Q: The target is an archaeal ferredoxin family protein: MQVRVNPEYCKGCGLCILVCPRGVFKQGSSLSERGYFLPIVNSPEKCANWKRKDKKRAVCEMCILTCPDHALDWDASGGKDR

The starting binder is an antibody Fv: VH: EVQLVQSGAEVKKPGESLRISCKGSGYDFTDSYMSWVRQMPGKGLEWMGRIYPDLSLTNYSPSFQGHVTLSADKSISTAYLQWSSLKASDTAIYYCARADLYGPGGLDSWGQGTLVTVSS VL: DIQMTQSPSSLSASVGDRVTITCRASQSISKIVNWYQQKPGKAPKLLIYAASRLQSGVPSRFSGRLSGTDFTLTISSLQPEDFATYYCQQQNANSGTFGQGTKVEIK

Predicted complex (target, then binder):
């Protein structure tokens, strides 16, 4: 389970970087096509949801619920979601 | 069972320093945030800030930035709230409260509160 | 800085009444909105988290709803143990602002 940033919605506010205590995101240095410096998923393996051992435990949703532009969701590719 | 046990009531004078504590048990202390919440006599709840104990990562409310220090010792599952110089307006009950990282950030467990009285 | 304007500040109601409490956020930037119940001399208790999710052990007569910047707590049929003060809270990356509280009193 891996978070991704949708460049079509994200306006680069950086709140996901601030709210994540595990350092999953960092500030990117390249402009998007819309002209924003977007956060990047720098360290997805640090996410609390990375290789979850207890499937009954709730997932961490802090970054997704904090995002004002709804630009974060889960990457469904390559995982058990297939 | 998750429990948060806070240190006992304090009576202090303005200008004195103080550190109060909150010991967590029944969960992995490093899988959560610990928030501190002030309640002045007869008033509502005020969020002071939080700490992520695993990395000692802090976020402060602007109203409390520079006035208090949050810290934690994860080896003993204990969070701390500290003043370097108390004011009479610091008279209040102080709660610690946990937000499980595995969830959307609700304060689902609370300490019993620590009454701090600051008077001349 | 998010401000949470909670209304009403107090209300009187009878057992069995439907009660609705509203919080309005100054900006709609987070869905991390929580509701707490506090009785005199006690620590607050979480009722609702993430706007509408019911905390374990909380009766189903409590519900939460988000509409735009308006967050509501509803008690569908007020019980004697529900007379308390209720607080909303919005959390974002660097704040956890509470509303001023709503005292629910017996009529």
């Amino acid at each position: 389970m891996q978070v991704r940033v949708n460049p079509e919605y994200c306006k680069g506010c950086g709140l996901c970087i601030l709210v994540c205590p595990r350092g999953v995101f960092k500030q990117g240095s390249s402009l998007s096509e819309r002209g924003y410096f977007l956060p990047i998923v720098n360290s997805p393996e640090k996410c609390a949801n990375w290789k979850r051992k207890d499937k009954k435990r709730a997932v961490c949703e802090m970054c997704i619920l904090t995002c004002p532009d709804h630009a974060l969701d889960w990457d469904a590719s390559g995982g058990k979601d297939r | 069972e998750v429990q948060l046990v806070q240190s006992g009531a304090e009576v202090k004078k303005p200008g004195e320093s103080l550190r109060i504590s909150c010991k967590g048990s029944g969960y992995d202390f490093t899988d959560s945030y610990m928030s501190w919440v002030r309640q002045m006599p007869g008033k509502g709840l005020e969020w002071m800030g939080r700490i992520y104990p695993d990395l000692s990562l802090t976020n402060y409310s602007p109203s409390f930035q520079g006035h208090v220090t949050l810290s934690a010792d994860k080896s003993i599952s204990t969070a701390y709230l500290q003043w370097s110089s108390l004011k009479a307006s610091d008279t209040a009950i102080y709660y610690c409260a946990r937000a499980d990282l595995y969830g959307p950030g609700g304060l689902d467990s609370w300490g019993q509160g620590t009454l701090v009285t600051v008077s001349s | 800085d998010i401000q949470m304007t909670q209304s009403p500040s107090s209300l009187s109601a009878s057992v069995g009444d439907r009660v609705t409490i509203t919080c309005r956020a100054s900006q709609s930037i987070s869905k991390i909105v929580n509701w707490y119940q506090q009785k005199p001399g006690k620590a607050p208790k979480l009722l609702i988290y993430a706007a509408s999710r019911l905390q374990s052990g909380v009766p189903s007569r409590f519900s939460g709803r988000l509409s735009g910047t308006d967050f509501t707590l509803t008690i569908s049929s007020l019980q004697p143990e529900d007379f308390a003060t209720y607080y909303c809270q919005q959390q974002n990356a660097n704040s956890g602002t509470f509303g001023q509280g709503t005292k629910v009193e017996i009529k």

Where do they meet?

A: The antibody covers a largely nonpolar target patch around Val19, Pro21, Met62 and Leu65, bordered by charged Arg22, Arg57 and Glu61. H: and L: mark the binder's heavy and light chains, each numbered sequentially; unprefixed residues are the target's. All structures and binding effects here are computed, not measured, and may be mistaken.

Q: H:Tyr102 touches Arg57 and hydrogen-bonds to Ala48's backbone; H:Pro104 rests on Leu65. Would you agree that H:Y102V + H:P104R binds better than the starting baseline?

A: No, it is predicted to bind worse. No reliable pose emerges, though losing either ring plausibly costs packing.

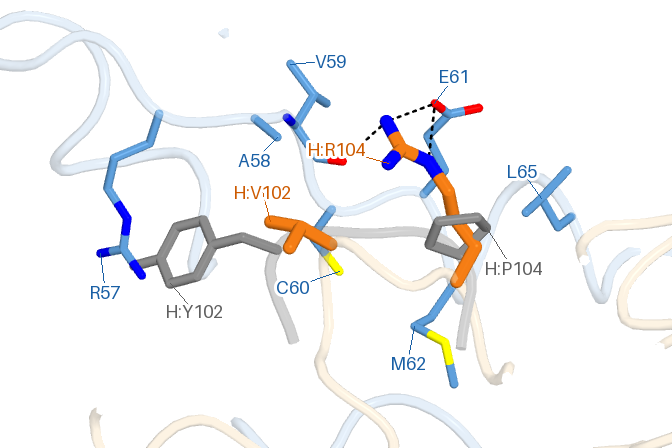
H:Y102V + H:P104R near target Arg57 and Leu65, with old side chains gray, new ones orange and target residues blue. Throughout, dashed lines are the polar contacts of just the one model drawn; the text goes by what most predictions agree on, which may be fewer bonds.

Q: H:Tyr33 contacts Pro21 and Met62 and hydrogen-bonds to Val19's backbone; L:Ile32 touches Leu65. How does H:Y33F + L:I32L rank against the baseline?

A: The variant is modelled as stronger and becomes the baseline. H:Phe33 keeps the packing without the hydrogen bond, L:Leu32 adds Thr66, and Arg22 switches its salt bridge from H:Asp31 to H:Asp54. The nonpolar fit may improve, but neither replacement earns sole credit.

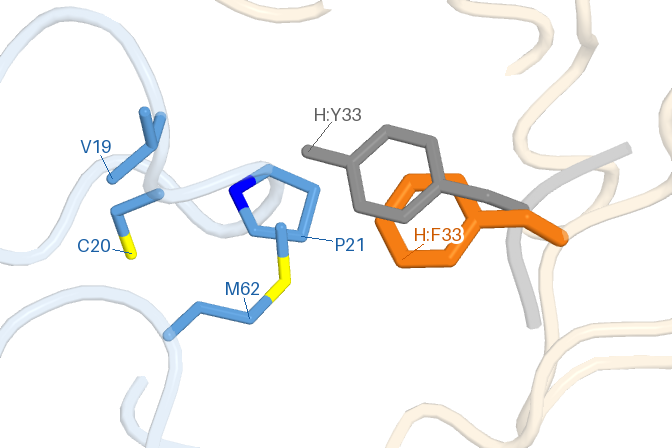
H:Y33F beside target Val19, Pro21 and Met62.

Q: H:Tyr52 lies against Pro21 and hydrogen-bonds to Arg22; H:Tyr102 meets Ala48 and Arg57. Which way, if any, would H:Y52L + H:Y102K move binding?

A: Sharply downward in the prediction, with no dependable pose. Two aromatic rings disappear, and lysine may repel Arg57.

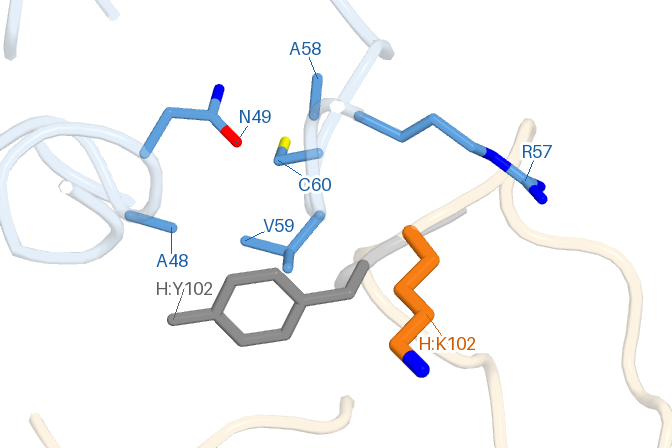
H:Y102K near target Ala48 and Arg57.

Q: H:Leu101 touches Pro21, Ala48 and Cys60, beside H:Tyr102 on Ala48 and Arg57. Is H:L101Y + H:Y102F tolerated?

A: No, predicted affinity drops. H:Tyr101 moves onto Arg57 and Val59, H:Phe102 takes over Pro21, and H:Gly103 loses its backbone bond to Val59. The added bulk seems to rearrange the loop.

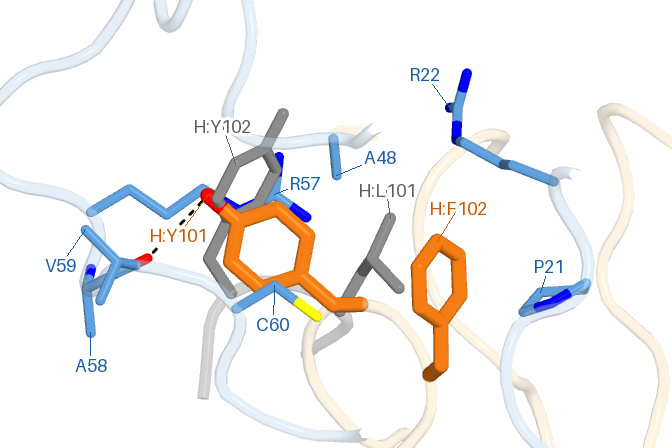
H:L101Y + H:Y102F near target Pro21, Ala48 and Arg57, with the old binder laid onto the new pose.

Q: H:Gly103 bonds to Val59's backbone, and L:Arg53 forms a salt bridge with Glu61. Should I prioritize H:G103M + L:R53H?

A: No, computed binding falls steeply. The pose is uncertain, but methionine may crowd the loop, and mostly neutral histidine would pair poorly with Glu61.

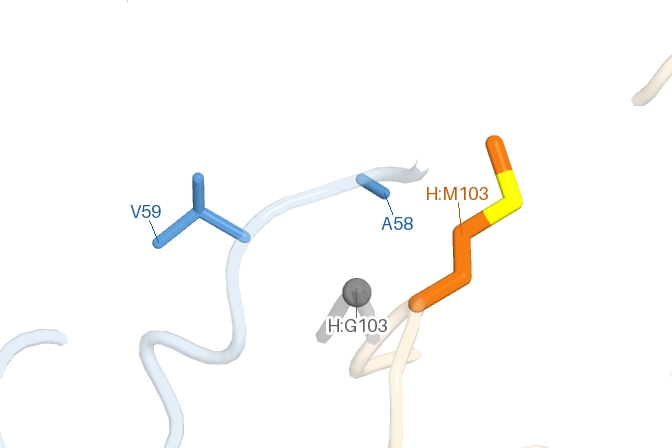
H:G103M beside target Ala58 and Val59.

Q: H:Tyr52 engages Pro21 and Arg22; L:Asn94 hydrogen-bonds to Leu18's backbone. Would H:Y52W + L:N94Y leave binding intact or change it?

A: The expected change is much for the worse. Without a trustworthy pose, crowding by the larger rings is only a guess.

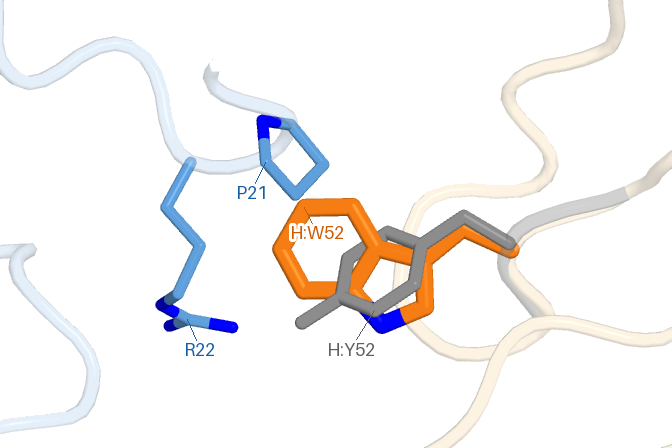
H:Y52W near target Pro21 and Arg22, with the variant laid onto the earlier pose.

Q: H:Tyr102 sits against Ala48 and Arg57, while L:Ala93 grazes Leu18. Suppose I claim H:Y102D + L:A93Y beats the baseline.

A: I disagree; it is predicted to bind far worse and finds no clear pose. Aspartate's opposite charge to Arg57 may not compensate for the lost ring, or the new tyrosine may not fit.

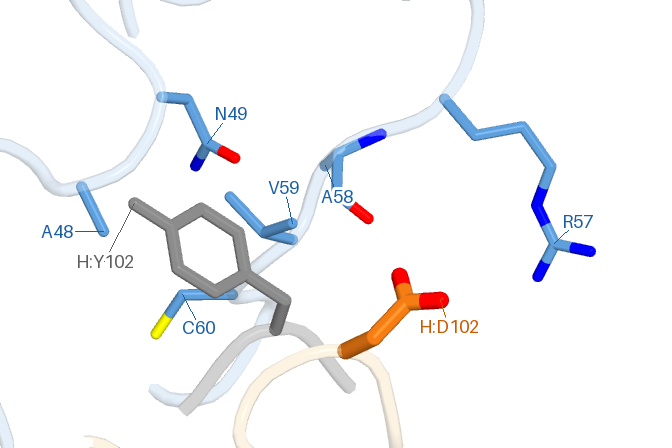
H:Y102D near target Ala48 and Arg57.

Q: H:Leu57 touches Pro21; L:Leu32 touches Leu65 and Thr66. Which binds more strongly, H:L57M + L:L32S or the baseline?

A: Neither; the predictions look equivalent, so the baseline stays. Methionine retains Pro21, while serine only brushes Leu65 and Thr66. New hydrogen bonds to the Val19 and Glu61 backbones may offset the losses.

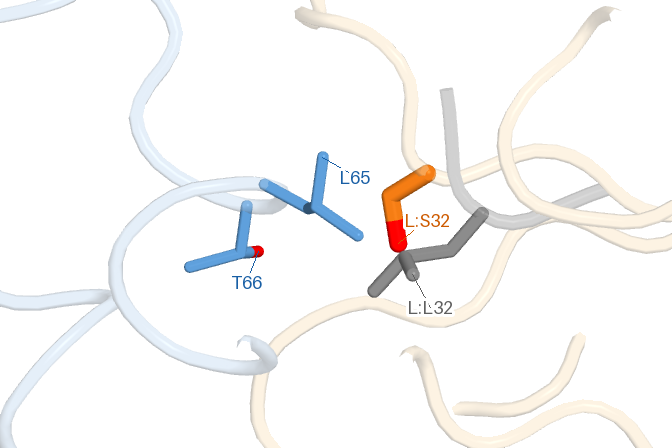
L:L32S beside target Leu65 and Thr66.

Q: Neither H:Phe29 nor H:Gly105 steadily contacts the target. In what direction, if any, would H:F29I + H:G105W move binding?

A: Upward, by prediction, making this the baseline. H:Trp105 spreads across Cys60, Glu61, Met62 and Leu65, while H:Ile29 stays out of contact. Burying the broad ring probably helps, although its effect isn't isolated.

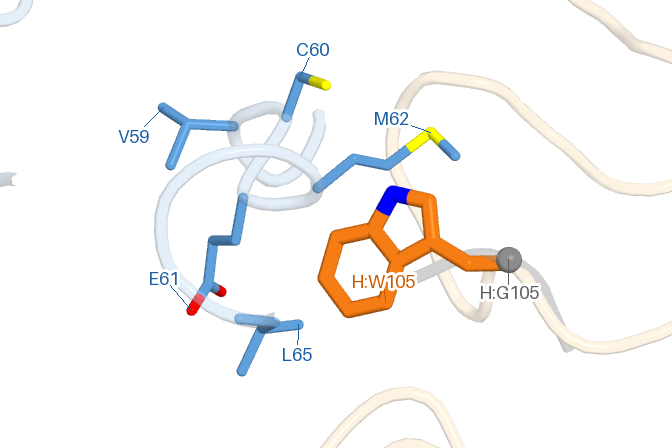
H:G105W near target Cys60, Glu61, Met62 and Leu65.

Q: H:Asp108 has no steady target contact; L:Ser30 rests against Thr66. Is H:D108E + L:S30G tolerated without losing affinity?

A: Yes, predicted affinity even improves greatly, and both replacements join the baseline. L:Gly30 makes a backbone-to-backbone hydrogen bond with Thr66, and L:Leu32 reaches Met62. Glycine's flexibility may allow a closer approach. H:Glu108 makes no steady contact, so any contribution from it is unexplained.

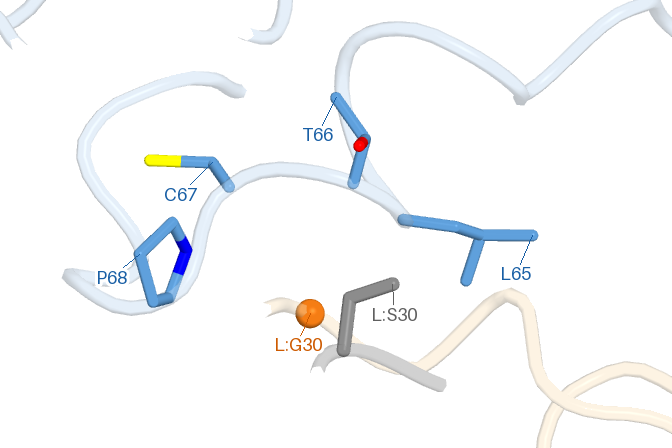
L:S30G near target Thr66 and Pro68.

Q: L:Gly30 bonds to Thr66, and L:Leu32 contacts Met62, Leu65 and Thr66. Should I expect L:G30L + L:L32I to preserve binding or alter it?

A: Expect much weaker binding. No convincing pose appears; leucine may obstruct the backbone's approach to Thr66, and isoleucine's branching may fit less well.

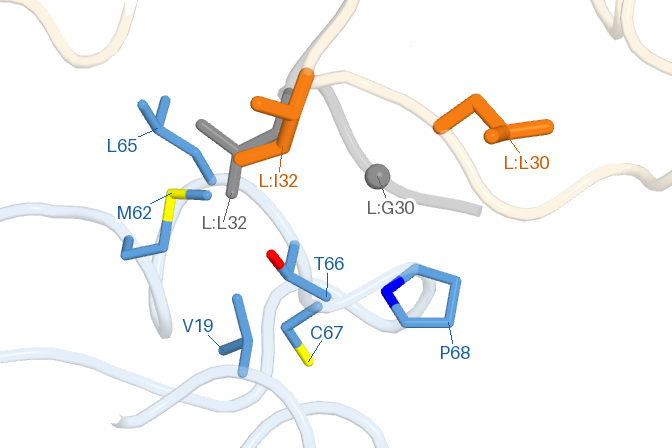
L:G30L + L:L32I near target Met62, Leu65 and Thr66.

Q: H:Trp105 covers Cys60, Glu61, Met62 and Leu65; L:Gly30 bonds to Thr66. Agree or disagree: H:W105R + L:G30S is a better binder?

A: Disagree; it is modelled as far worse. Arginine keeps only Met62, and serine touches Thr66 without the backbone bond. Both losses probably matter.

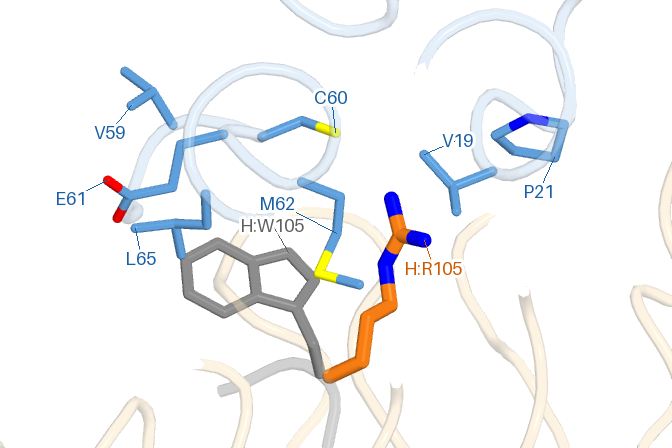
H:W105R near target Glu61, Met62 and Leu65.

Q: H:Asp31 forms a salt bridge with Arg57; H:Leu101 nestles against Pro21, Ala48 and Cys60. Where does H:D31A + H:L101Y rank?

A: The baseline is predicted to bind more strongly. Alanine loses the bridge, tyrosine trades leucine's packing for a hydrogen bond to Arg22, and H:Phe33 leaves Pro21 and Met62. Again, tyrosine seems too bulky here.

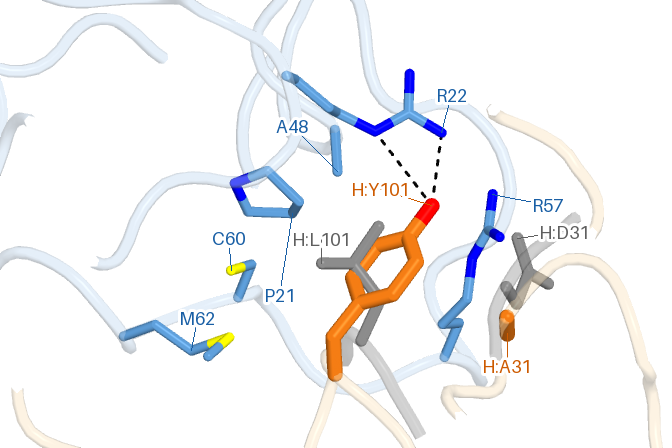
H:D31A + H:L101Y near target Pro21, Arg22 and Arg57.

Q: L:Leu32 meets Met62, Leu65 and Thr66; L:Asn92 hydrogen-bonds to Thr66. Would L:L32Y + L:N92Q move binding up, down or nowhere?

A: Far down, according to the prediction. Tyrosine keeps those contacts and bonds to Leu65's backbone; glutamine reaches Leu15 and Thr66's backbone. However, L:Gly30 loses its Thr66 bond, suggesting that the larger side chains displace its loop.

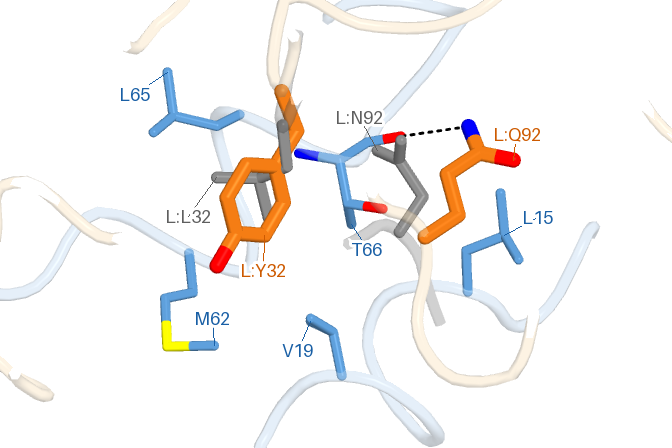
L:L32Y + L:N92Q near target Leu15, Leu65 and Thr66.

Q: L:Gln91 skims Val19, and L:Asn94 leans on Leu18. Does L:Q91R + L:N94Q deserve priority?

A: No, computed binding falls heavily. Arginine only grazes Val19 and Met62, glutamine retains Leu18, and L:Ala93 loses a backbone bond with Val19. Placing a charge beside this nonpolar surface may be costly.

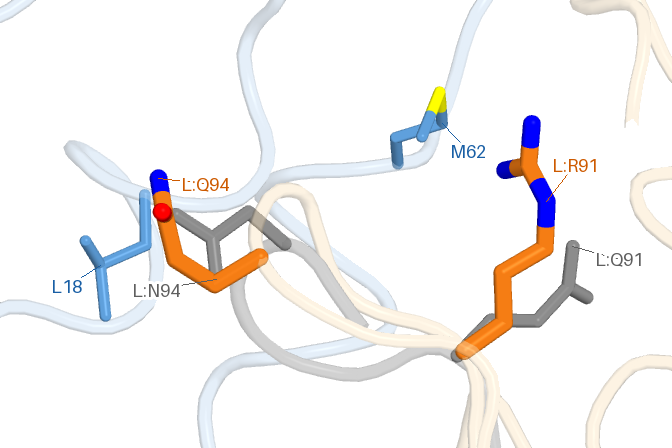
L:Q91R + L:N94Q near target Leu18 and Met62.

Q: H:Tyr102 hydrogen-bonds to Ala48 and lies along Arg57 to Val59; L:Arg53 pairs with Glu61. Would H:Y102F + L:R53F change binding?

A: Predicted binding stays about the same, and the baseline stands. H:Phe102 keeps most of the packing without the hydrogen bond, while L:Phe53 loses contact. That bond and the salt bridge both appear dispensable.

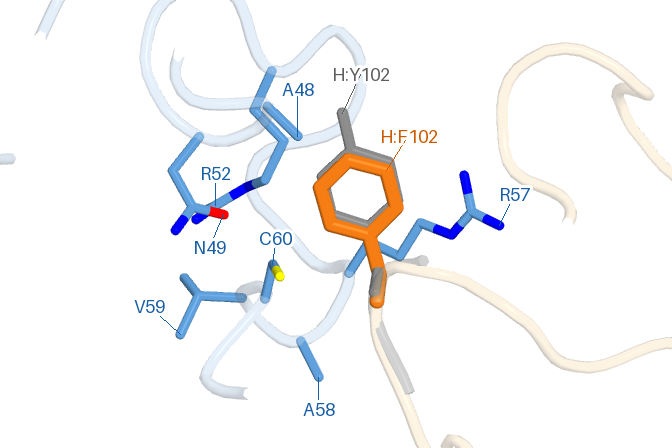
H:Y102F near target Ala48, Arg57 and Val59.

Q: Which design comes out best overall?

A: The one carrying H:F29I + H:Y33F + H:G105W + H:D108E + L:S30G + L:I32L, predicted to bind far better than the start: VH: EVQLVQSGAEVKKPGESLRISCKGSGYDITDSFMSWVRQMPGKGLEWMGRIYPDLSLTNYSPSFQGHVTLSADKSISTAYLQWSSLKASDTAIYYCARADLYGPWGLESWGQGTLVTVSS VL: DIQMTQSPSSLSASVGDRVTITCRASQSIGKLVNWYQQKPGKAPKLLIYAASRLQSGVPSRFSGRLSGTDFTLTISSLQPEDFATYYCQQQNANSGTFGQGTKVEIK

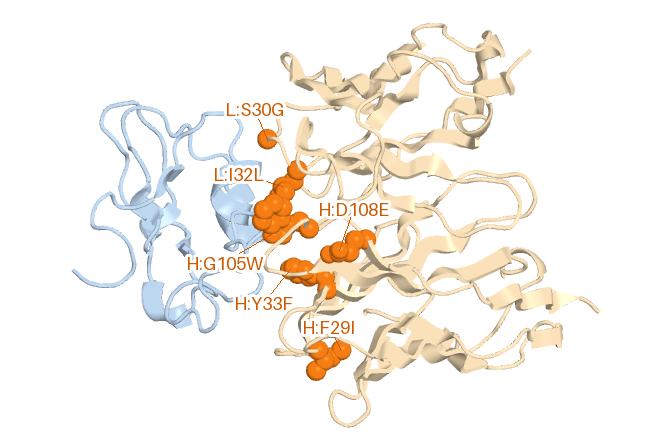
The final complex, with the target pale blue, the binder pale orange and side chains differing from the start as orange spheres.

Q: What does this target want from a binder?

A: The predictions favor nonpolar cover over Pro21, Met62 and Leu65, supplied by aromatic H:Phe33 and H:Trp105 and aliphatic H:Leu101 and L:Leu32, though serine is tolerated at that last position in one pairing. They also favor flexible L:Gly30 beside Thr66, H:Tyr52 against Arg22, and a ring at H:102, with or without its hydroxyl. At the rim, H:Asp31, H:Asp54 and H:Asp100 complement the target's arginines.

Because the replacements come in pairs, individual preferences remain inferences. The predictions argue against tyrosine at H:101, extra bulk at H:103 or in the light-chain loops around Thr66, and charged side chains at H:102, H:105 or L:91.